Q: The target is the polymerase beta nucleotidyltransferase domain-containing protein from Gallibacterium: MCKLDIQPQHFEIVKQILRTYLPDYEVRAFGSRVKQTATTFSDLDLAVMSEKALSLRQLCEVEQAFSDSDLPWKVDVVDWATTTPAFQAIIMQKSIVIQQKPA

The starting binder is a nanobody, numbered sequentially: DVQLVESGGGLVQAGGSLRLSCAASGFTFGDLDMYWGRQAPGKGREWVSDISPSGDSTYYASSVKGRFTISRDNAKNTLYLQMNNLKPEDTALYYCVKLAIDEVLPGGFVWGQGTQVTVSS

The two are predicted to dock like this:
Amino acid sequence: MCKLDIQPQHFEIVKQILRTYLPDYEVRAFGSRVKQTATTFSDLDLAVMSEKALSLRQLCEVEQAFSDSDLPWKVDVVDWATTTPAFQAIIMQKSIVIQQKPA
Amino acid sequence: DVQLVESGGGLVQAGGSLRLSCAASGFTFGDLDMYWGRQAPGKGREWVSDISPSGDSTYYASSVKGRFTISRDNAKNTLYLQMNNLKPEDTALYYCVKLAIDEVLPGGFVWGQGTQVTVSS
Repeated sequence: MCKLDIQPQHFEIVKQILRTYLPDYEVRAFGSRVKQTATTFSDLDLAVMSEKALSLRQLCEVEQAFSDSDLPWKVDVVDWATTTPAFQAIIMQKSIVIQQKPA
Repeated sequence: DVQLVESGGGLVQAGGSLRLSCAASGFTFGDLDMYWGRQAPGKGREWVSDISPSGDSTYYASSVKGRFTISRDNAKNTLYLQMNNLKPEDTALYYCVKLAIDEVLPGGFVWGQGTQVTVSS
């Protein structure tokens, strides 16, 4: 069973930011914090499971929100709709859903 | 190969104007939305403005609306940003931006190298 390697208080910050800025999207965590290979300051890698590319405004606003937060590491936001099929396969091999698409 | 080369930055006093240009190559410029972004020292990247392929639709961040004007010349593969009534908070590296398709990039956008705009009080 995959578990996200971040502290609960930090996870609440992440969830609040995603609900505010990307409310209509499924979001998955992947990378070292899902693979159990993270160090203390490893990035958190998120994939926004978009059908069409995110706007630059959406991306910049969510990245600014993460940067302004009390999180002790960077959050990298990947736009699924614009990634390669090879990278999409890597994400799907080991990821966990941290926000569900509404309805 | 995709290239986005910004120019026209410089030092200007508050209330002044600058016109930025972006020379684009390596893709079909007229088919894509084009964007201006910026990054102030020590801050994250910020969306400034975008323009539709035809130039008919333009959009602006609230912080620049009424002061900045985006335009494009598809015959010259060039994107422009006219910046008027500049303020110290407009100080940043300004980037020409396009959507990256089938690339593994943060957020799926290609950013140029940037042109520095510095607004002194």

A: Every structure and outcome here is computed, with no binding measurements behind it.

Q: With leucine in place of binder Glu103 and tryptophan in place of Val104, is the effect on affinity positive, negative, or null?

A: Negative, as predicted. In CDR3, Glu103 grazes target Thr82 to Thr84, and Val104 rests against Thr84. The candidate has no reliable pose, so contacts cannot explain the drop.

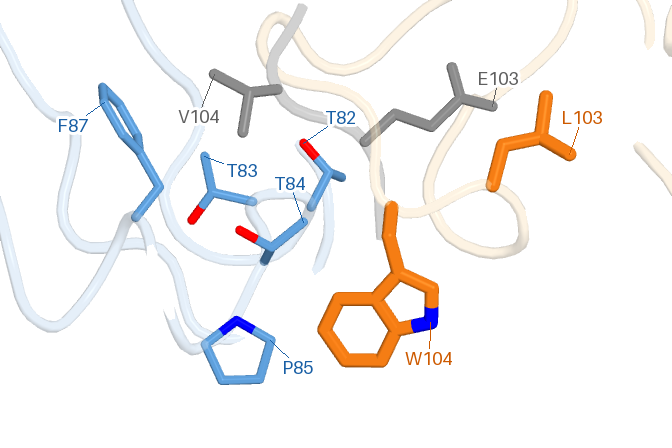
Binder Leu103 and Trp104 (orange, old side chains gray) are shown with target Thr82, Thr84 and Phe87 (blue). In every panel, a dashed line is a polar contact in that particular model; the text follows the consensus of the predictions, so the two can differ.

Q: Is binding preserved with glycine in place of binder Asp56 and asparagine in place of Gly108?

A: No, predicted binding is reduced. Asp56 in CDR2 makes no lasting contact, while Gly108 in CDR3 brushes target Thr82. The new pose is uncertain, and neither substitution can be singled out.

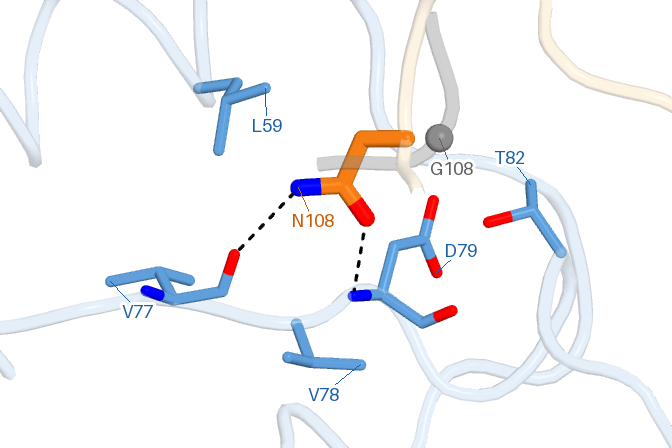
Asparagine replaces binder Gly108, with target Val77, Asp79 and Thr82.

Q: What would you expect from methionine in place of binder Val97?

A: Expect much weaker binding, with no dependable pose. Val97, at the base of CDR3, lies against target Leu56, where a longer side chain may not fit.

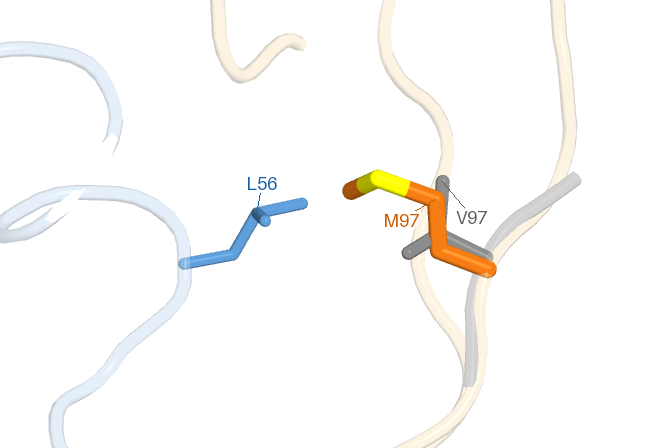
Methionine replaces binder Val97, with target Leu56.

Q: With glutamate in place of binder Gly107 and alanine in place of Gly108, do we lose affinity?

A: Yes, predicted affinity falls. Gly107 forms a backbone hydrogen bond with target Val77, and Gly108 skims target Thr82. The candidate cannot be placed reliably; side chains might crowd this stretch.

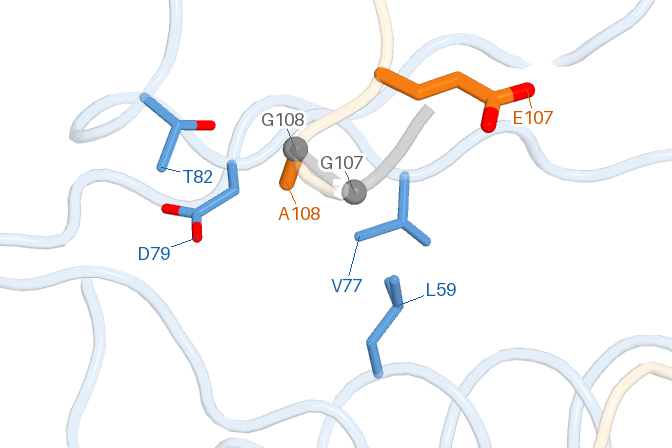
The Glu107 and Ala108 substitutions, with target Val77 and Thr82.

Q: Is the effect of glycine in place of binder Leu105 positive, negative, or null?

A: Positive in the prediction, so this becomes the working design. Leucine has no stable contact, whereas glycine lightly touches target Thr84 and Phe87. Binder Gly108 also gains a backbone hydrogen bond to target Thr82, perhaps because a more flexible CDR3 settles closer.

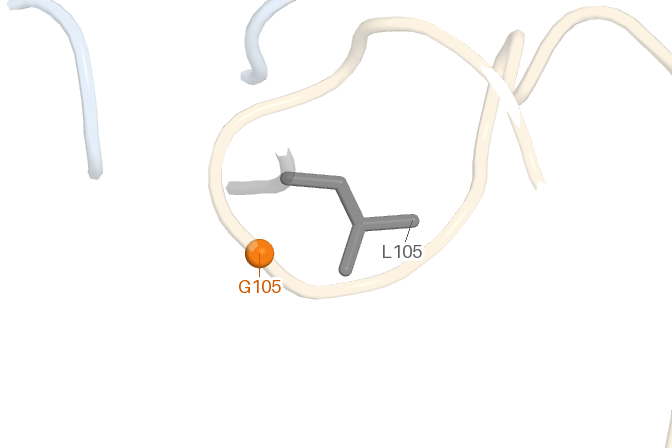
Glycine replaces binder Leu105, with no target residue near enough to draw.

Q: Is binding preserved with serine in place of binder Pro106 and isoleucine in place of Phe109?

A: No, predicted binding drops sharply, leaving no trustworthy pose. Pro106 meets target Phe87, and Phe109 covers target Ser55, Leu56 and Leu59. Losing either ring could cost hydrophobic packing.

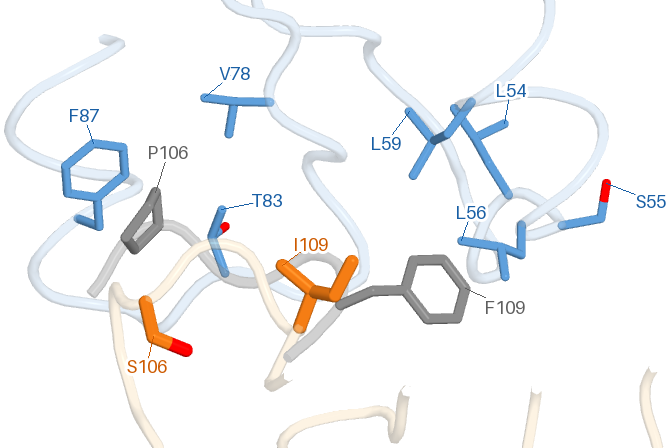
The Ser106 and Ile109 substitutions, with target Leu56, Leu59 and Phe87.

Q: What would you expect from histidine in place of binder Gly105?

A: Expect far weaker binding. Glycine only grazes target Thr84 and Phe87, and histidine yields no reliable pose, so the cause is unclear.

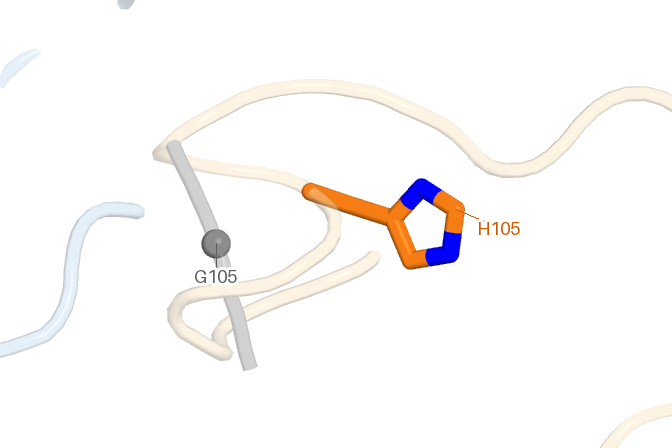
Histidine replaces binder Gly105.

Q: With serine in place of binder Asp31 and aspartate in place of Leu99, do we lose affinity?

A: Yes, predicted affinity falls steeply, and the pose is unresolved. Asp31 in CDR1 has no consistent contact, but Leu99 in CDR3 touches target Ala53. A carboxylate may suit that nonpolar neighbour poorly, though its effect isn't isolated.

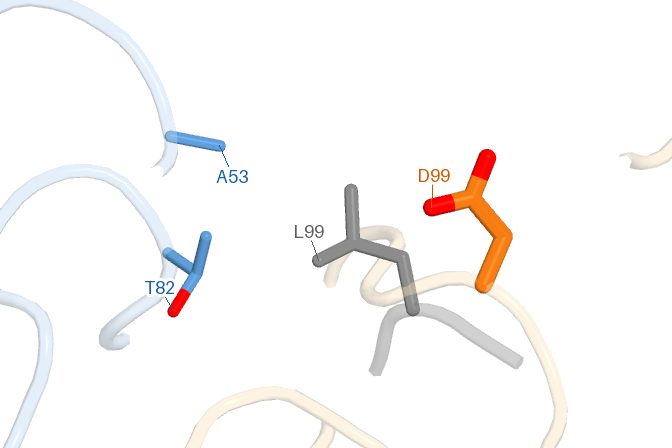
Aspartate replaces binder Leu99, with target Ala53 and Thr82.

Q: Is the effect of arginine in place of binder Gly105 and serine in place of Gly108 positive, negative, or null?

A: Strongly negative, as modelled, with no dependable pose. Gly105 brushes target Thr84 and Phe87, and Gly108's backbone bonds to target Thr82. Either substitution might disturb that arrangement.

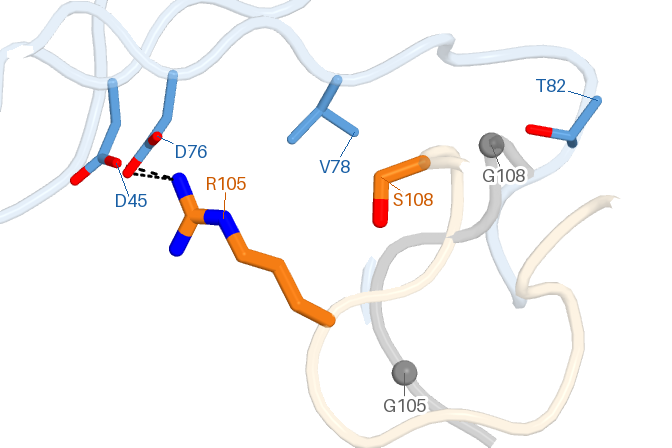
The Arg105 and Ser108 substitutions, with target Asp45, Asp76, Val78 and Thr82.

Q: Is binding preserved with arginine in place of binder Leu99 and asparagine in place of Asp102?

A: Preserved and improved in the prediction, and both carry forward. Arg99 keeps the contact with target Ala53 and hydrogen-bonds to the backbone of target Leu54. Asn102 bonds backbone to backbone with target Thr82, where Asp102 has no steady contact, and binder Gly105 does likewise with target Thr84. The credit cannot be divided.

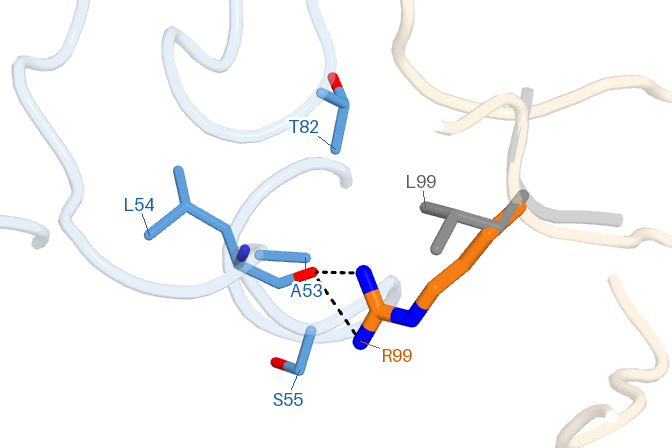
Arginine replaces binder Leu99, with target Ala53 and Leu54.

Q: What would you expect from histidine in place of binder Tyr35 and leucine in place of Arg99?

A: Expect stronger binding, probably; both enter the working design. His35 in CDR1 sits against target Leu56, as tyrosine does. Leu99 keeps target Ala53 but gives up the bond to Leu54, so the contacts don't explain the gain.

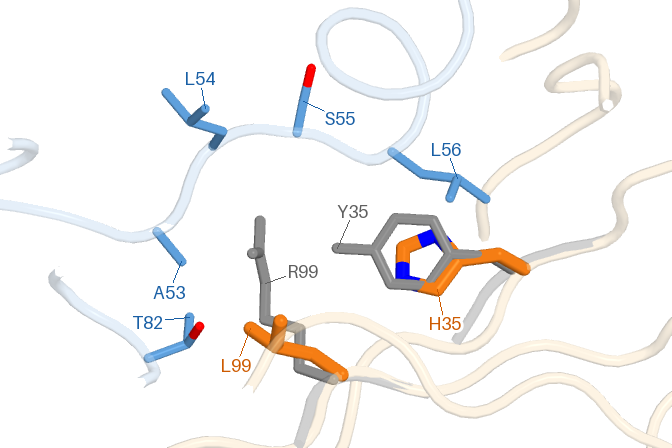
The His35 and Leu99 substitutions, with target Ala53, Leu54 and Leu56.

Q: With threonine in place of binder Gly107 and leucine in place of Phe109, do we lose affinity?

A: Yes, computed affinity falls greatly, with no reliable pose. Gly107 skims target Thr82 and Thr83, while Phe109 covers target Ser55, Leu56 and Leu59. Threonine might strain the loop, or leucine might fill the ring's space poorly.

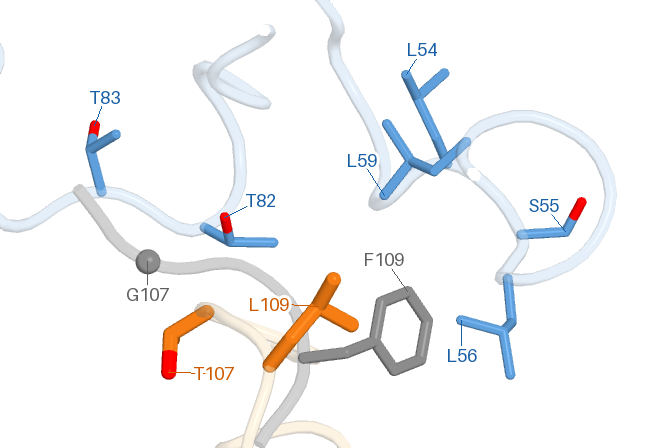
The Thr107 and Leu109 substitutions, with target Leu56, Leu59 and Thr82.

Q: Is the effect of lysine in place of binder Gly105 positive, negative, or null?

A: About null in the prediction, so glycine stays. Lysine makes no lasting contact. The bonds from binder 105 and 108 to target Thr84 and Thr82 disappear, but Val104 takes over target Phe87 from Pro106, and Gly107 bonds to target Val77. These exchanges may cancel out.

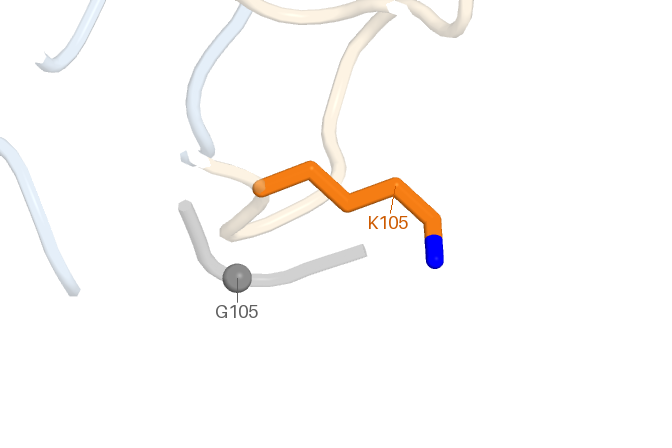
Lysine replaces binder Gly105.

Q: Is binding preserved with tryptophan in place of binder Ile101 and glutamine in place of Gly107?

A: No, predicted binding is greatly reduced. Trp101 loses isoleucine's packing against target Thr82. Gln107 touches target Thr84 and bonds to its backbone, but binder Gly105 and Gly108 lose their hydrogen bonds.

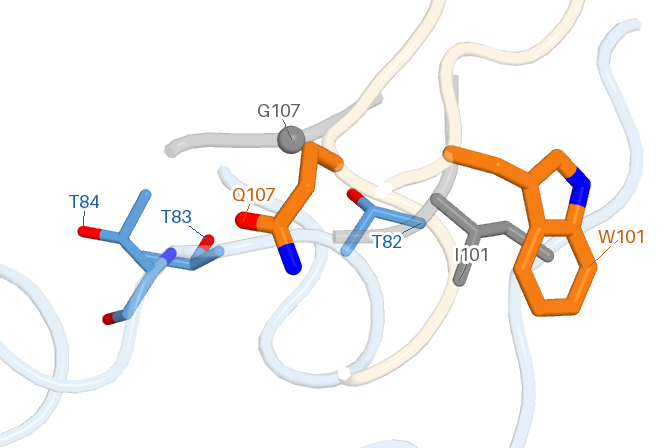
The Trp101 and Gln107 substitutions, with target Thr82, Thr83 and Thr84.

Q: What would you expect from leucine in place of binder His35?

A: Expect weaker binding. Leucine still meets target Leu56, joined by binder Asp33, but the pose shifts. Binder Trp47 and Val97 lose Leu56, Trp47 also loses target Arg57, and binder Arg45 gains a bond to target Gln64 while approaching the target's like-charged Lys74. The lost packing and repulsion plausibly dominate.

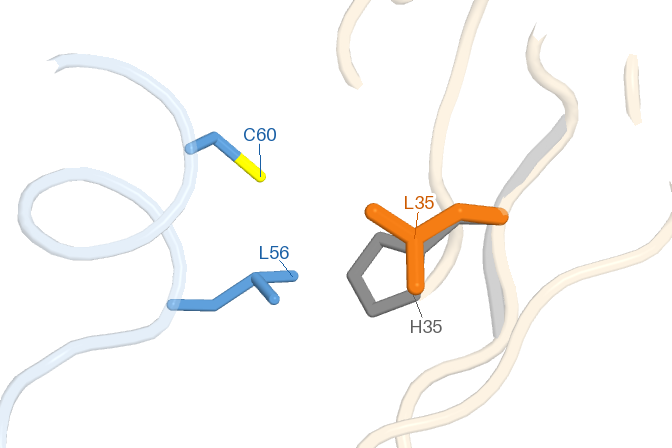
Leucine replaces binder His35, with target Leu56 and Cys60.

Q: With only glutamine in place of binder Gly107, do we lose affinity?

A: Yes, predicted affinity falls sharply, even without Trp101. Glycine grazes target Thr82 and Thr83; glutamine leans on target Thr84, which loses its backbone bond to binder Gly105. A side chain here seems to disrupt the loop's fit.

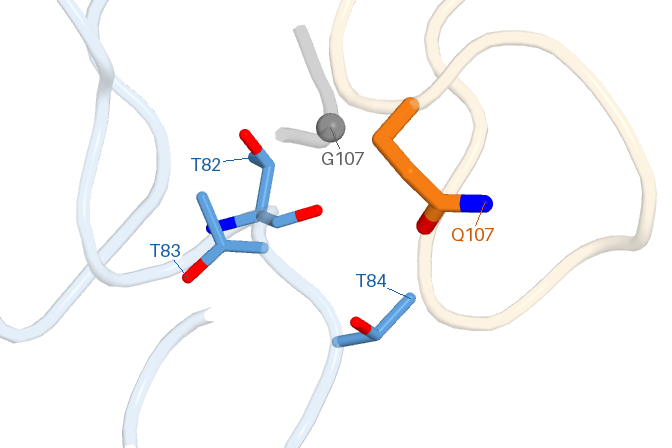
Glutamine replaces binder Gly107, with target Thr82, Thr83 and Thr84.

Q: Is the effect of isoleucine in place of binder Pro106 and threonine in place of Phe109 positive, negative, or null?

A: Strongly negative, as computed, with an uncertain pose. Pro106 lies against target Val78 and Phe87, and Phe109 against target Ser55, Leu56 and Leu59. At least one ring appears important.

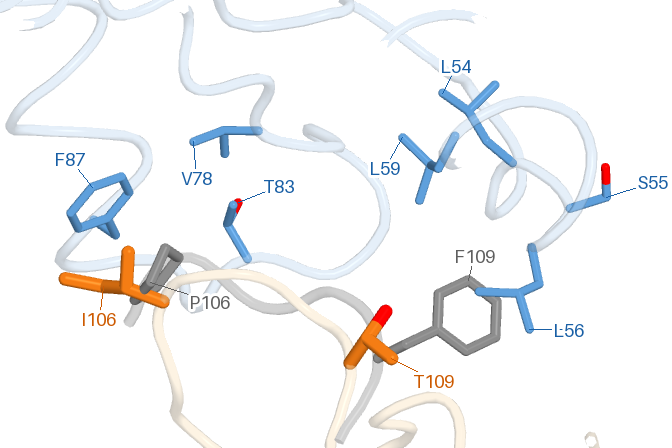
The Ile106 and Thr109 substitutions, with target Leu56, Val78 and Phe87.

Q: Is binding preserved with tyrosine in place of binder His35 and lysine in place of Gly105?

A: No, predicted binding is reduced. Tyr35 still touches target Leu56. Binder 105 and 108 lose their hydrogen bonds, Val104 replaces Pro106 against target Phe87, and Glu103 bonds to target Thr82. Since lysine alone is about neutral, histidine seems preferable at 35.

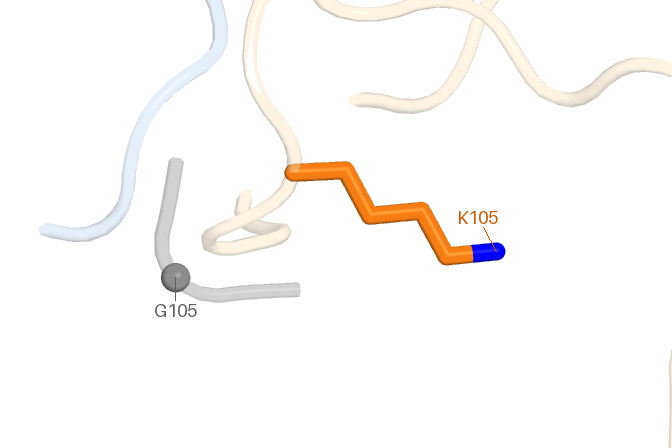
Lysine replaces binder Gly105.

Q: Which candidate ranks highest overall?

A: The one with histidine in place of binder Tyr35, asparagine in place of Asp102 and glycine in place of Leu105. Its predicted binding is far better than the starting design's, with moderate confidence in the interface: DVQLVESGGGLVQAGGSLRLSCAASGFTFGDLDMHWGRQAPGKGREWVSDISPSGDSTYYASSVKGRFTISRDNAKNTLYLQMNNLKPEDTALYYCVKLAINEVGPGGFVWGQGTQVTVSS

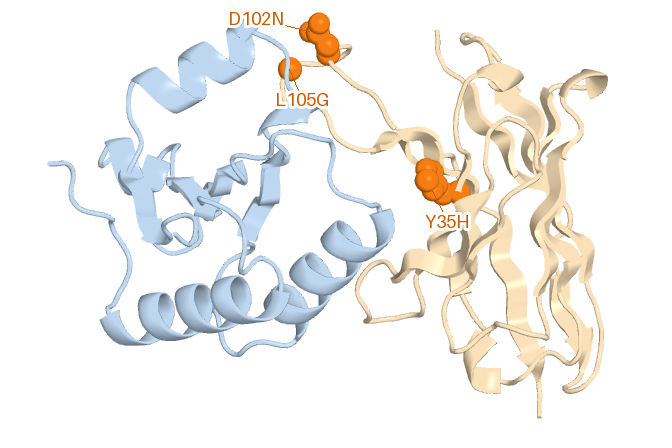
The final complex, target pale blue and binder pale orange, with substituted side chains as orange spheres.

Q: What does this target want from a binder?

A: The predictions favor surrounding target Leu56 with binder His35, a compact Val97 and aromatic Trp47, Phe109 and Trp111. Framework Gly44 and Arg45, never varied, add a hydrogen bond to target Gln64 and a salt bridge to target Glu63.

In CDR3, they favor leucine or arginine at 99 against target Ala53, Ile101 against target Thr82, and Pro106 against target Val78 and Phe87. Binder Asn102, Gly105 and Gly108 supply backbone bonds to target Thr82 and Thr84, although lysine is tolerated at 105. Position 107 is best left as glycine.

They disfavor Met97, Leu35, His105 and Gln107 in the binder. On paired substitutions only, they also argue against Asp99 and against replacing Pro106, Gly108 or Phe109.